# Mutating an antibody Fv against a SiaC family protein

The target was a SiaC family regulatory phosphoprotein domain-containing protein from Salinivirgaceae.

Target sequence: MSIYIHEPTSDLPSITLDSRTGTFEIGGTSFPEDAHEFFKPVLEWIDEFMEDPLDELCLCFKLTYYNTSSSKIIHTIFEKFEELYDKGYAITIEWYHDAEDEDMYESGLAYKERIDIPFEIIEM

Starting heavy and light chains, each numbered sequentially: VH: EVQLQESGPGLVQPSQSLSITCTVSGFSLTDYKVHWVRQSPGKGLEWLGVIWGDGTTKYNAAFISRLSISKDNSKSQVFFKMNSLQTNDTAIYFCVRGKGKSFRLDYWGQGTLVTVSA VL: DVLMTQTPLSLPVSLGDQASISCRSSQTLENGLLPGSVEWYLQKPGQSPKLLIYKTSRLASGVPDRFSGSGSGTDFTLKISRVEAADLGVYYCFQDFKDPATFGGGTKLEIK

Predicted complex (target, then binder):
């Protein structure tokens, strides 16, 4: 099993994916020019993980900004883990927002209303 | 095994009330929502309403003035009551389990035919 | 209310044929954050409807992979790659994205 780390830039998020500990963390700013190309290794890592997943995992989203193309990738990530959740794995999602960031809070609420995985919205 | 079974009156006269009991097994009513759906030749399948695990309800606006859904978690029973029936309320009435945040109607009862006739 | 219009109303096929059933909503089934979705149900004669597909394209448990779903916005499609006798019956699409939740009028899949 592999570990994937992306160090953040002003336009690209921090990403830490570790199959041994079940660490799935994405944070910072996501404004890639080509979201499909940027996130391709992340989606491939997730597909490999799902072949032999851990019994419990937490997906942690600490984004301060993301564009529309990144929003589509986030939804794809949720769909992949929903398939695993439907098989009985203990999965949770933690969605963080700054206290004054109403847009991020409302985005979290919108996902929570439709995503089957237990979804916690957490003020930083 | 997940199972839902409707028990209703069969025949109802116009202007009377309809009461149907849905008895469930194989799951807890605190963990799943239960929907009510009816099927008639004139209108096909119609969604009527839902009761969530916490007892919250939502009704189709066309029925809200005469429809009430309640439950008893300890008896594993969901109760459907509809007032002021007319002949066009003749239908097969189903209770249906919903899974997840969408309605995802994954297990249906066999249905109970309710005929409204003078 | 969102009207769900299914075409065709009746679809005669031979066993082994591909089949395609369309469902069109009178309003777009999406918001700026999430795509809307539909579900598909099969009702065989004398039986209750059974869930085939949820969230537009996800197969329910025990549903064979010759079934597939796709679509977005107002246009949704159910496909069967090779029709078997067990697939005959009436197919319904369903939306719960806009209140009230509504079913399509049904498409009868039957043998020529």
């Amino acid at each position: 099993m592999s570990i994937y780390i992306h160090e953040p830039t002003s336009d690209l998020p921090s990403i830490t994916l570790d199959s041994r500990t079940g660490t799935f963390e994405i944070g910072g700013t996501s404004f890639p020019e080509d979201a499909h190309e940027f996130f391709k290794p992340v989606l491939e890592w997730i597909d490999e993980f799902m072949e032999d997943p851990l019994d419990e995992l937490c997906l942690c989203f600490k984004l301060t900004y993301y564009n529309t193309s990144s929003s589509k990738i986030i939804h794809t990530i949720f769909e992949k883990f929903e398939e695993l959740y439907d098989k009985g794995y203990a999965i949770t999602i933690e969605w963080y927002h700054d206290a004054e960031d109403e847009d991020m809070y409302e985005s979290g609420l919108a996902y929570k209303e439709r995503i089957d995985i237990p979804f916690e919205i957490i003020e930083m | 095994e997940v199972q839902l079974q409707e028990s209703g009156p069969g025949l109802v006269q116009p202007s009377q009330s309809l009461s149907i009991t849905c008895t469930v097994s194989g799951f807890s009513l605190t963990d799943y929502k239960v929907h009510w759906v009816r099927q008639s030749p004139g209108k096909g399948l119609e969604w009527l309403g839902v009761i969530w695990g916490d007892g919250t309800t939502k009704y189709n606006a066309a029925f809200i003035s005469r429809l009430s859904i309640s439950k008893d978690n300890s008896k594993s029973q969901v109760f459907f009551k509809m007032n002021s029936l007319q002949t066009n309320d003749t239908a097969i009435y189903f209770c249906v389990r919903g899974k997840g945040k969408s309605f995802r109607l994954d297990y249906w009862g066999q249905g109970t035919l309710v005929t409204v006739s003078a | 209310d969102v009207l769900m219009t299914q075409t065709p109303l009746s679809l005669p096929v031979s066993l082994g044929d591909q089949a395609s059933i369309s469902c069109r909503s009178s309003q777009t089934l999406e918001n700026g954050l999430l795509p809307g979705s539909v579900e598909w149900y099969l009702q065989k004669p004398g039986q209750s409807p059974k869930l085939l597909i949820y969230k537009t394209s996800r197969l329910a448990s025990g549903v064979p992979d010759r079934f597939s779903g796709s679509g977005s916005g107002t246009d949704f499609t159910l496909k069967i790659s090779r029709v078997e006798a067990a697939d005959l019956g009436v197919y319904y699409c369903f939306q719960d994205f806009k209140d009230p939740a509504t079913f399509g009028g049904g498409t009868k899949l039957e043998i020529k």

All structures and changes in binding described here were computed, not measured.

Candidate 1. Heavy K101R changed a CDR-H3 lysine that lay against target Glu113 and Arg114 and hydrogen-bonded to Asp116 and the backbone of Lys112. In the model, the mutation appeared to impair binding severely, and it was dropped. No reliable complex emerged. Since arginine kept the charge, the site may have required lysine's slimmer tip.

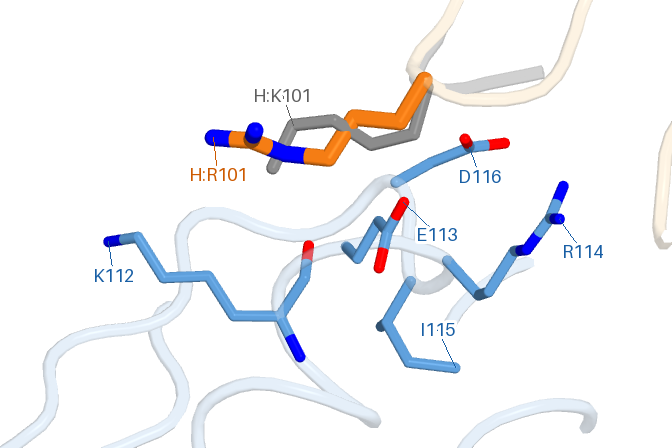
Heavy K101R near target Lys112 to Asp116, with the old side chain gray, the new one orange and the target blue. Only one of the repeated predictions is pictured each time, with dashes for its possible hydrogen bonds; the discussion ignores those that don't recur across predictions.

Candidate 2. Heavy K101F replaced the same lysine, while light F97D replaced a CDR-L3 phenylalanine resting on target Arg114. Predicted engagement of the target waned sharply, and both mutations were discarded. The binder could not be placed with confidence. Losing either the lysine's hydrogen bonding or the ring's packing could have been responsible.

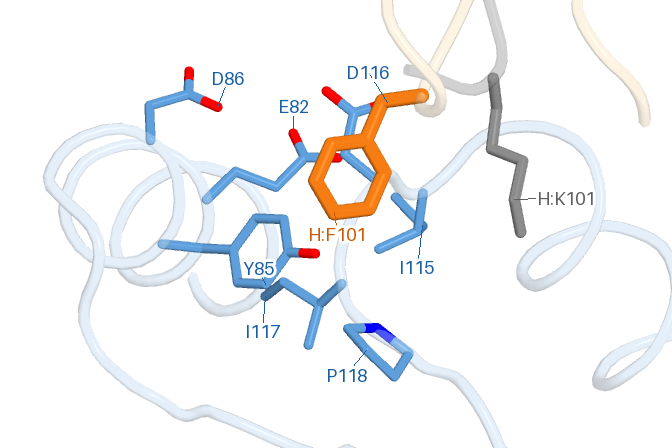
Heavy K101F, overlaid on the earlier pose, near target Glu82, Asp86, Ile115 and Asp116.

Candidate 3. Light L33I and S37T altered CDR-L1, where Leu33 touched target Ser107, Ala110 and Tyr111 and Ser37 had no lasting contact. Predicted binding improved, and this became the parent sequence. Ile33 met the same partners and Thr37 stayed off the target, so the contacts left the gain unexplained. Either β-branched residue might have steadied the loop.

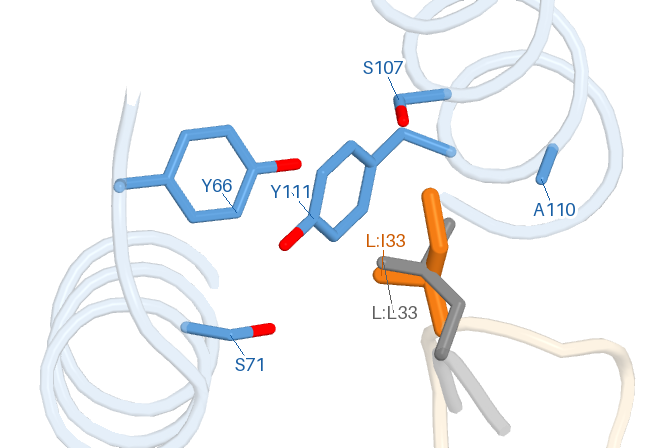
Light L33I beside target Ser107, Ala110 and Tyr111.

Candidate 4. Light G32D changed a CDR-L1 glycine with no regular partner, and light Y54F removed a framework hydroxyl that hydrogen-bonded to target Asp86. This form was predicted to grip the target about as tightly as the parent sequence, which was retained. Asp32 only grazed target Ser71, and Phe54 grazed Asp86. Light Arg58 shifted from target Glu79 to Asp86 and light Ile33 gained a backbone hydrogen bond to Ser71, but heavy Arg104 lost its salt bridge to Asp116. Gains and losses may have canceled.

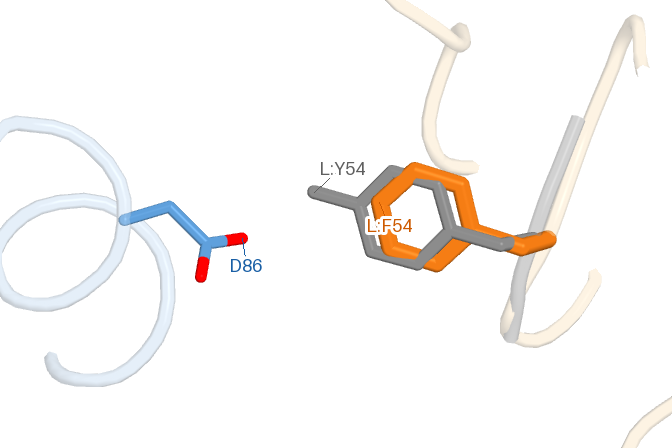
Light Y54F beside target Asp86.

Candidate 5. Light R58D reversed the charge of a CDR-L2 arginine that formed a salt bridge with target Glu82 and contacted Glu79, including its backbone. The mutation was computed to reduce affinity greatly and was rejected. No trustworthy pose was found, plausibly because this acidic stretch of the target repelled the aspartate.

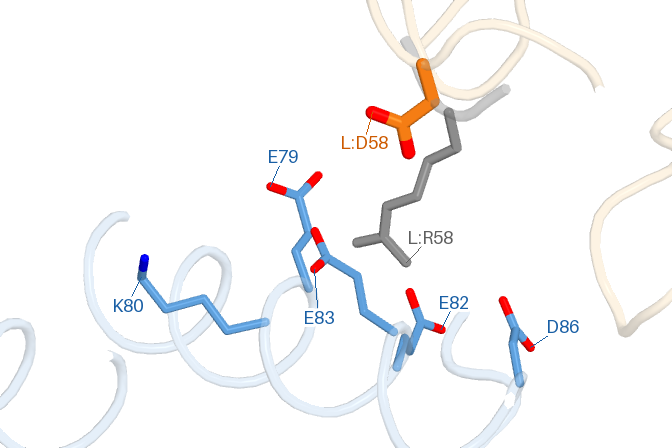
Light R58D near target Glu79, Glu82, Glu83 and Asp86.

Candidate 6. Light P35F replaced a CDR-L1 proline that touched only target His75. As modeled, it enhanced binding greatly and joined the parent sequence. Phe35 spread across the helical surface formed by target Lys72, His75, Thr76 and Glu79, and its backbone hydrogen-bonded to His75. Nearby, light Glu30 gained a salt bridge to Lys72, and the backbones of light Asn31 and Gly32 bonded to Lys72 and Ser71, respectively. These gains apparently outweighed the loss of light Lys55's salt bridge to Asp116 and light Arg58's packing on Glu79. The ring probably buried more surface, while removing proline freed a backbone NH and may have let the loop settle.

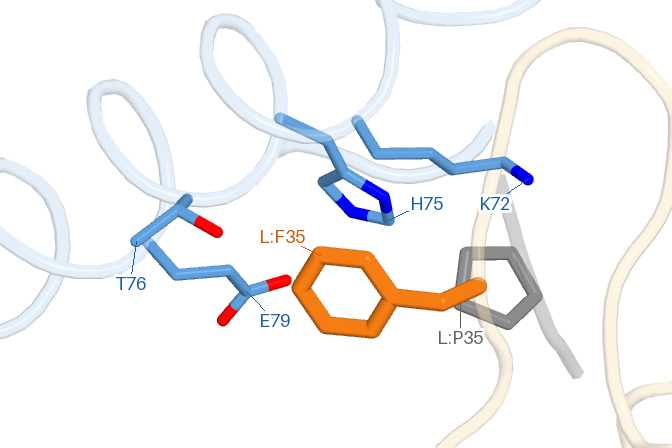
Light P35F with target Lys72, His75, Thr76 and Glu79.

Candidate 7. Light D96S changed a CDR-L3 aspartate that held target Arg114 through a salt bridge and a backbone hydrogen bond. Modeled engagement fell steeply, so Asp96 stayed. Serine preserved the backbone bond but lost the salt bridge, suggesting that the charge pairing supplied much of this position's value.

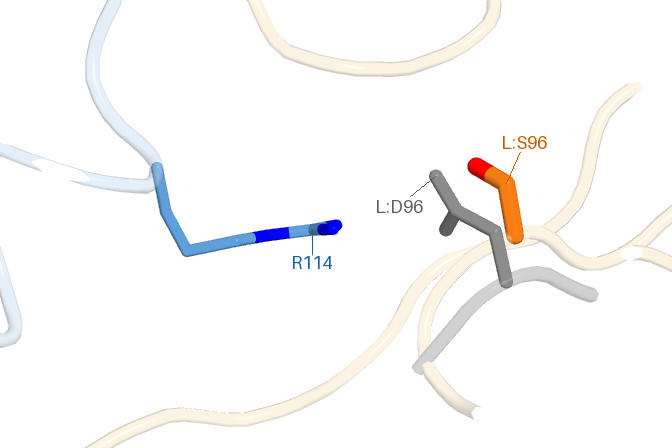
Light D96S beside target Arg114.

Candidate 8. Light G32L and L34Y enlarged two CDR-L1 residues. The Gly32 backbone had bonded to target Ser71, and Leu34 had nestled against His75, Ala110 and Tyr111. Predicted binding deteriorated, and neither mutation was kept. Leu32 lost the hydrogen bond and merely brushed target Thr68, Ser71 and Lys72. Tyr34 traded Tyr111 for Arg114, and light Ile33 slipped off Ser107. The loop seemed less well seated, though either mutation could have caused this.

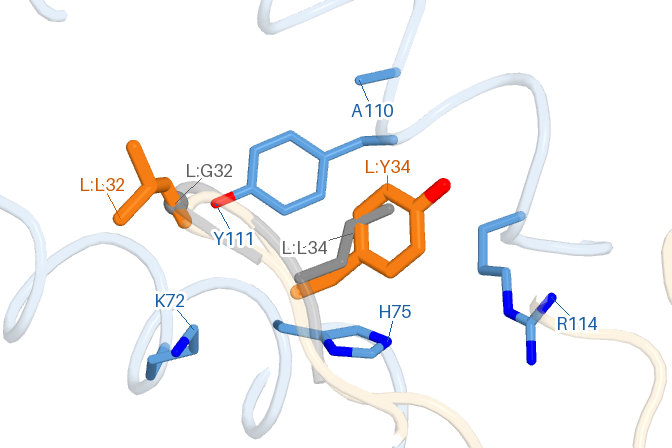
Light L34Y and G32L near target Lys72, His75, Ala110, Tyr111 and Arg114.

Candidate 9. Light N31D put a negative charge on a residue whose backbone bonded to target Lys72. This form was expected to hold the target less tightly and was set aside. Asp31 found no steady partner. Light Gly32 took over the bond to Lys72, but both it and Ile33 lost their backbone bonds to Ser71, leaving Ile33 simply resting against it. Light Asp96 also lost its salt bridge to Arg114. Asparagine may therefore have helped maintain the loop's shape.

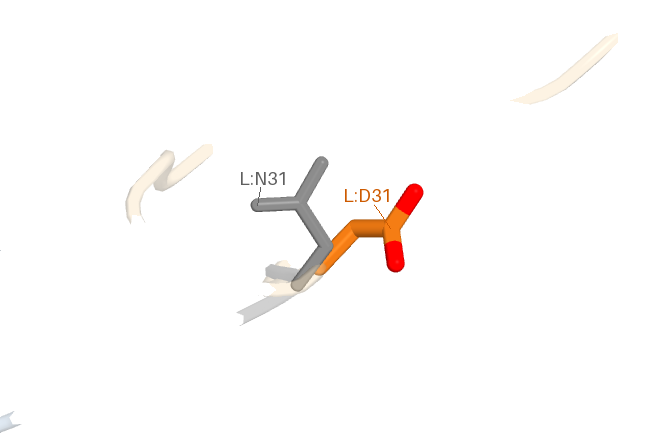
Light N31D, with no target residue close enough to be drawn.

Candidate 10. Light K55E inverted the charge of a CDR-L2 lysine that paired with target Glu79 and Glu82. The predicted effect was a large loss of affinity, and the parent sequence stood. The model yielded no dependable complex, as might be expected with a carboxylate facing other carboxylates.

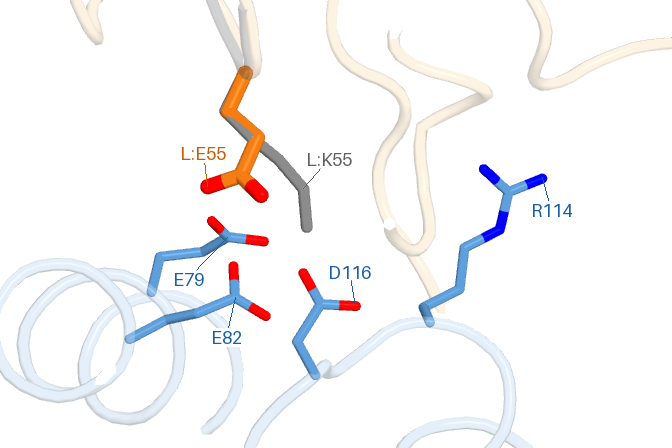
Light K55E, overlaid on the earlier pose, near target Glu79, Glu82, Arg114 and Asp116.

Candidate 11. Light G32W and I33W introduced adjacent tryptophans. Both old residues had backbone bonds to target Ser71, and Ile33 also touched Ser107, Ala110 and Tyr111. Modeled binding appeared essentially unaffected, and the pair was not adopted. Trp32 kept its backbone bond, lay along target Tyr66, Asn67, Thr68 and Ser71, and hydrogen-bonded to Thr68. Trp33 retained isoleucine's packing partners and bonded to Ser107 instead of Ser71, while light Leu34 lost Ala110. There was evidently room for bulk, but the cost of accommodating it may have offset the added contacts.

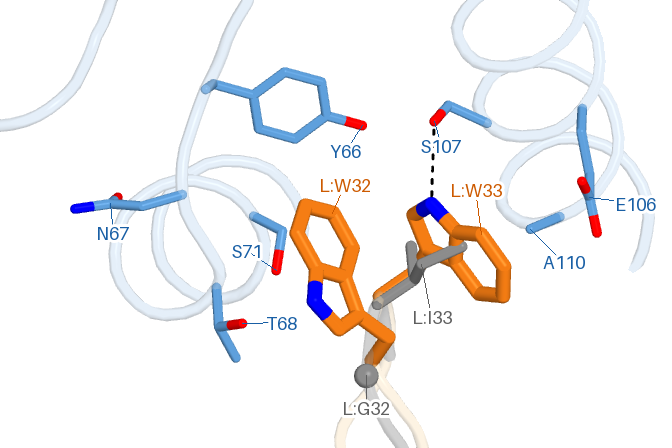
Light I33W and G32W near target Tyr66, Asn67, Thr68, Ser71, Ser107 and Ala110.

Candidate 12. Heavy G100R replaced a CDR-H3 glycine that skimmed target Asp116, and light I33K replaced the isoleucine contacting Ser71, Ser107, Ala110 and Tyr111. Computed engagement weakened drastically, and both were abandoned. No convincing binding arrangement remained. Lysine may have buried a charge on an uncharged patch, or arginine may have crowded CDR-H3; the pairing could not distinguish these explanations.

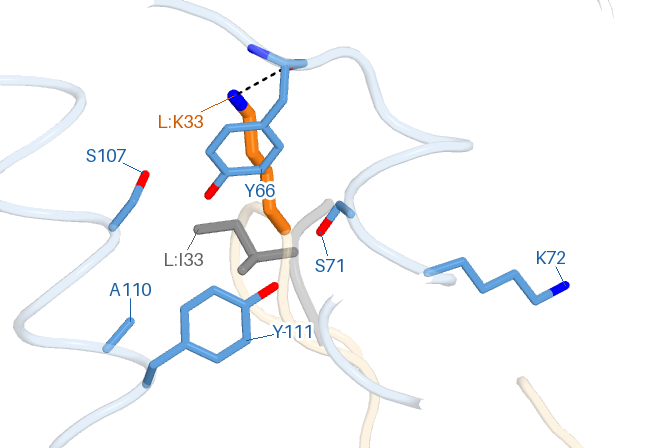
Light I33K near target Ser71, Ser107, Ala110 and Tyr111.

Candidate 13. Light F97Y added a hydroxyl to the ring lying against target Arg114. Binding was predicted to deteriorate, so Phe97 remained. Tyr97 scarcely reached Arg114, while light Gly32 lost its bond to Ser71 and light Ile33 lost contact with Ser107. Accommodating the polar group may have shifted the ring and disturbed CDR-L1.

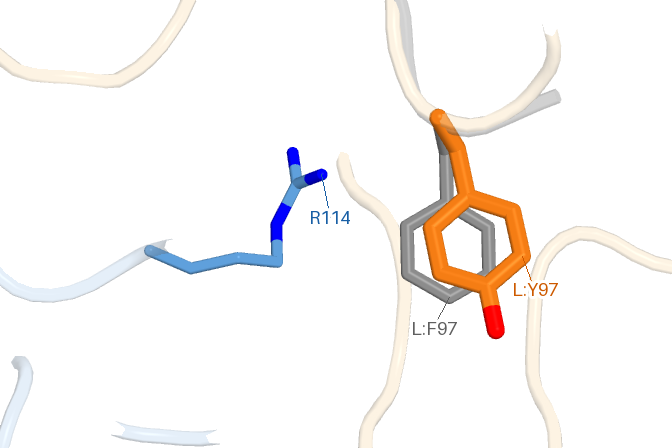
Light F97Y beside target Arg114.

Candidate 14. Light K55Q neutralized the lysine paired with target Glu79 and Glu82. The modeled grip loosened, and the mutation was not retained. Gln55 managed only a hydrogen bond to Glu82, and light Arg58 lost a salt bridge to Glu79. The penalty was milder than with glutamate, consistent with a site preferring positive over neutral, and neutral over negative.

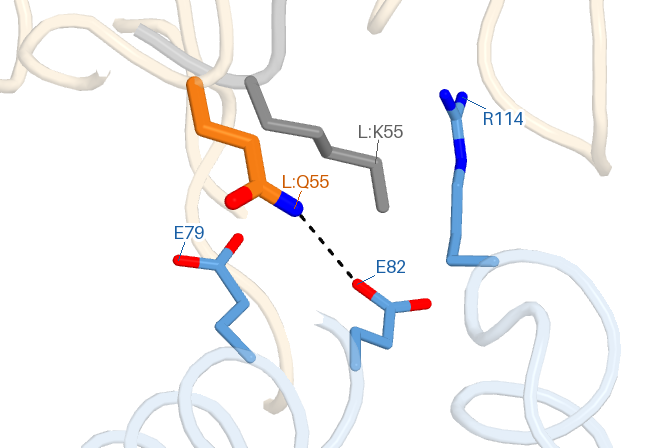
Light K55Q near target Glu79, Glu82 and Arg114.

Candidate 15. Light Y54F, now on its own, again removed the hydroxyl bonded to target Asp86. It was predicted to enhance affinity and entered the parent sequence. Phe54 had no persistent target contact, and light Arg58 lost its salt bridge to Glu79, so the contacts did not explain the gain. The neutral result in candidate 4 might have reflected the accompanying G32D or the absence of Phe35.

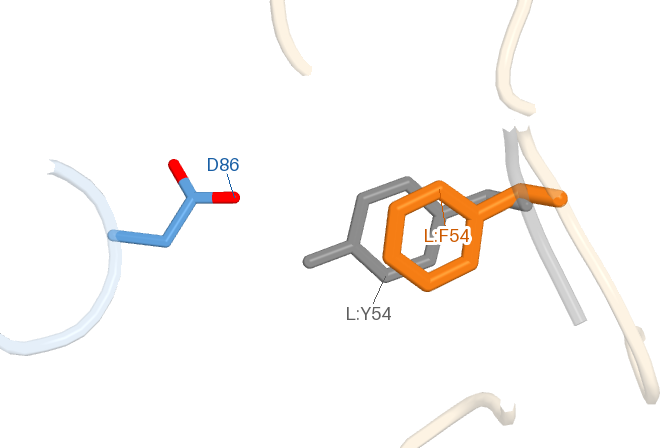
Light Y54F shown with target Asp86.

Candidate 15 was the best design overall. It carried light L33I, P35F, S37T and Y54F, and its confidently modeled complex was predicted to bind far better than the starting one.

Final sequences: VH: EVQLQESGPGLVQPSQSLSITCTVSGFSLTDYKVHWVRQSPGKGLEWLGVIWGDGTTKYNAAFISRLSISKDNSKSQVFFKMNSLQTNDTAIYFCVRGKGKSFRLDYWGQGTLVTVSA VL: DVLMTQTPLSLPVSLGDQASISCRSSQTLENGILFGTVEWYLQKPGQSPKLLIFKTSRLASGVPDRFSGSGSGTDFTLKISRVEAADLGVYYCFQDFKDPATFGGGTKLEIK

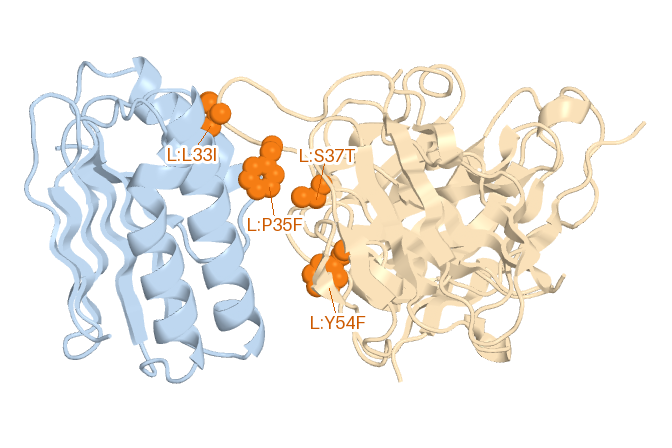
The final complex, with the target pale blue, the binder pale orange and side chains differing from the start as orange spheres.

For this target, the predictions favored a CDR-L1 that lay closely against the helices. That meant phenylalanine at light 35 over target Lys72, His75, Thr76 and Glu79, and hydrophobic residues at light 33 and 34 against Ala110 and Tyr111. Light Glu30 and the backbone of light 31 to 33 secured target Ser71 and Lys72.

Around this loop, the predictions favored complementary charges: light Lys55 and Arg58 facing the acidic run from target Glu79 to Asp86, and light Asp96 paired with Arg114. Heavy 101 did best as lysine alongside target Lys112 to Asp116, with heavy Arg104, never mutated, also reaching Asp116. Phenylalanine was preferred to tyrosine at light 97 and, in the final background, at light 54. The changes to avoid were removing or reversing those charges, swapping heavy Lys101 even for arginine, and placing aspartate at light 31. Extra bulk at light 32 and 33 could be accommodated but brought no predicted benefit.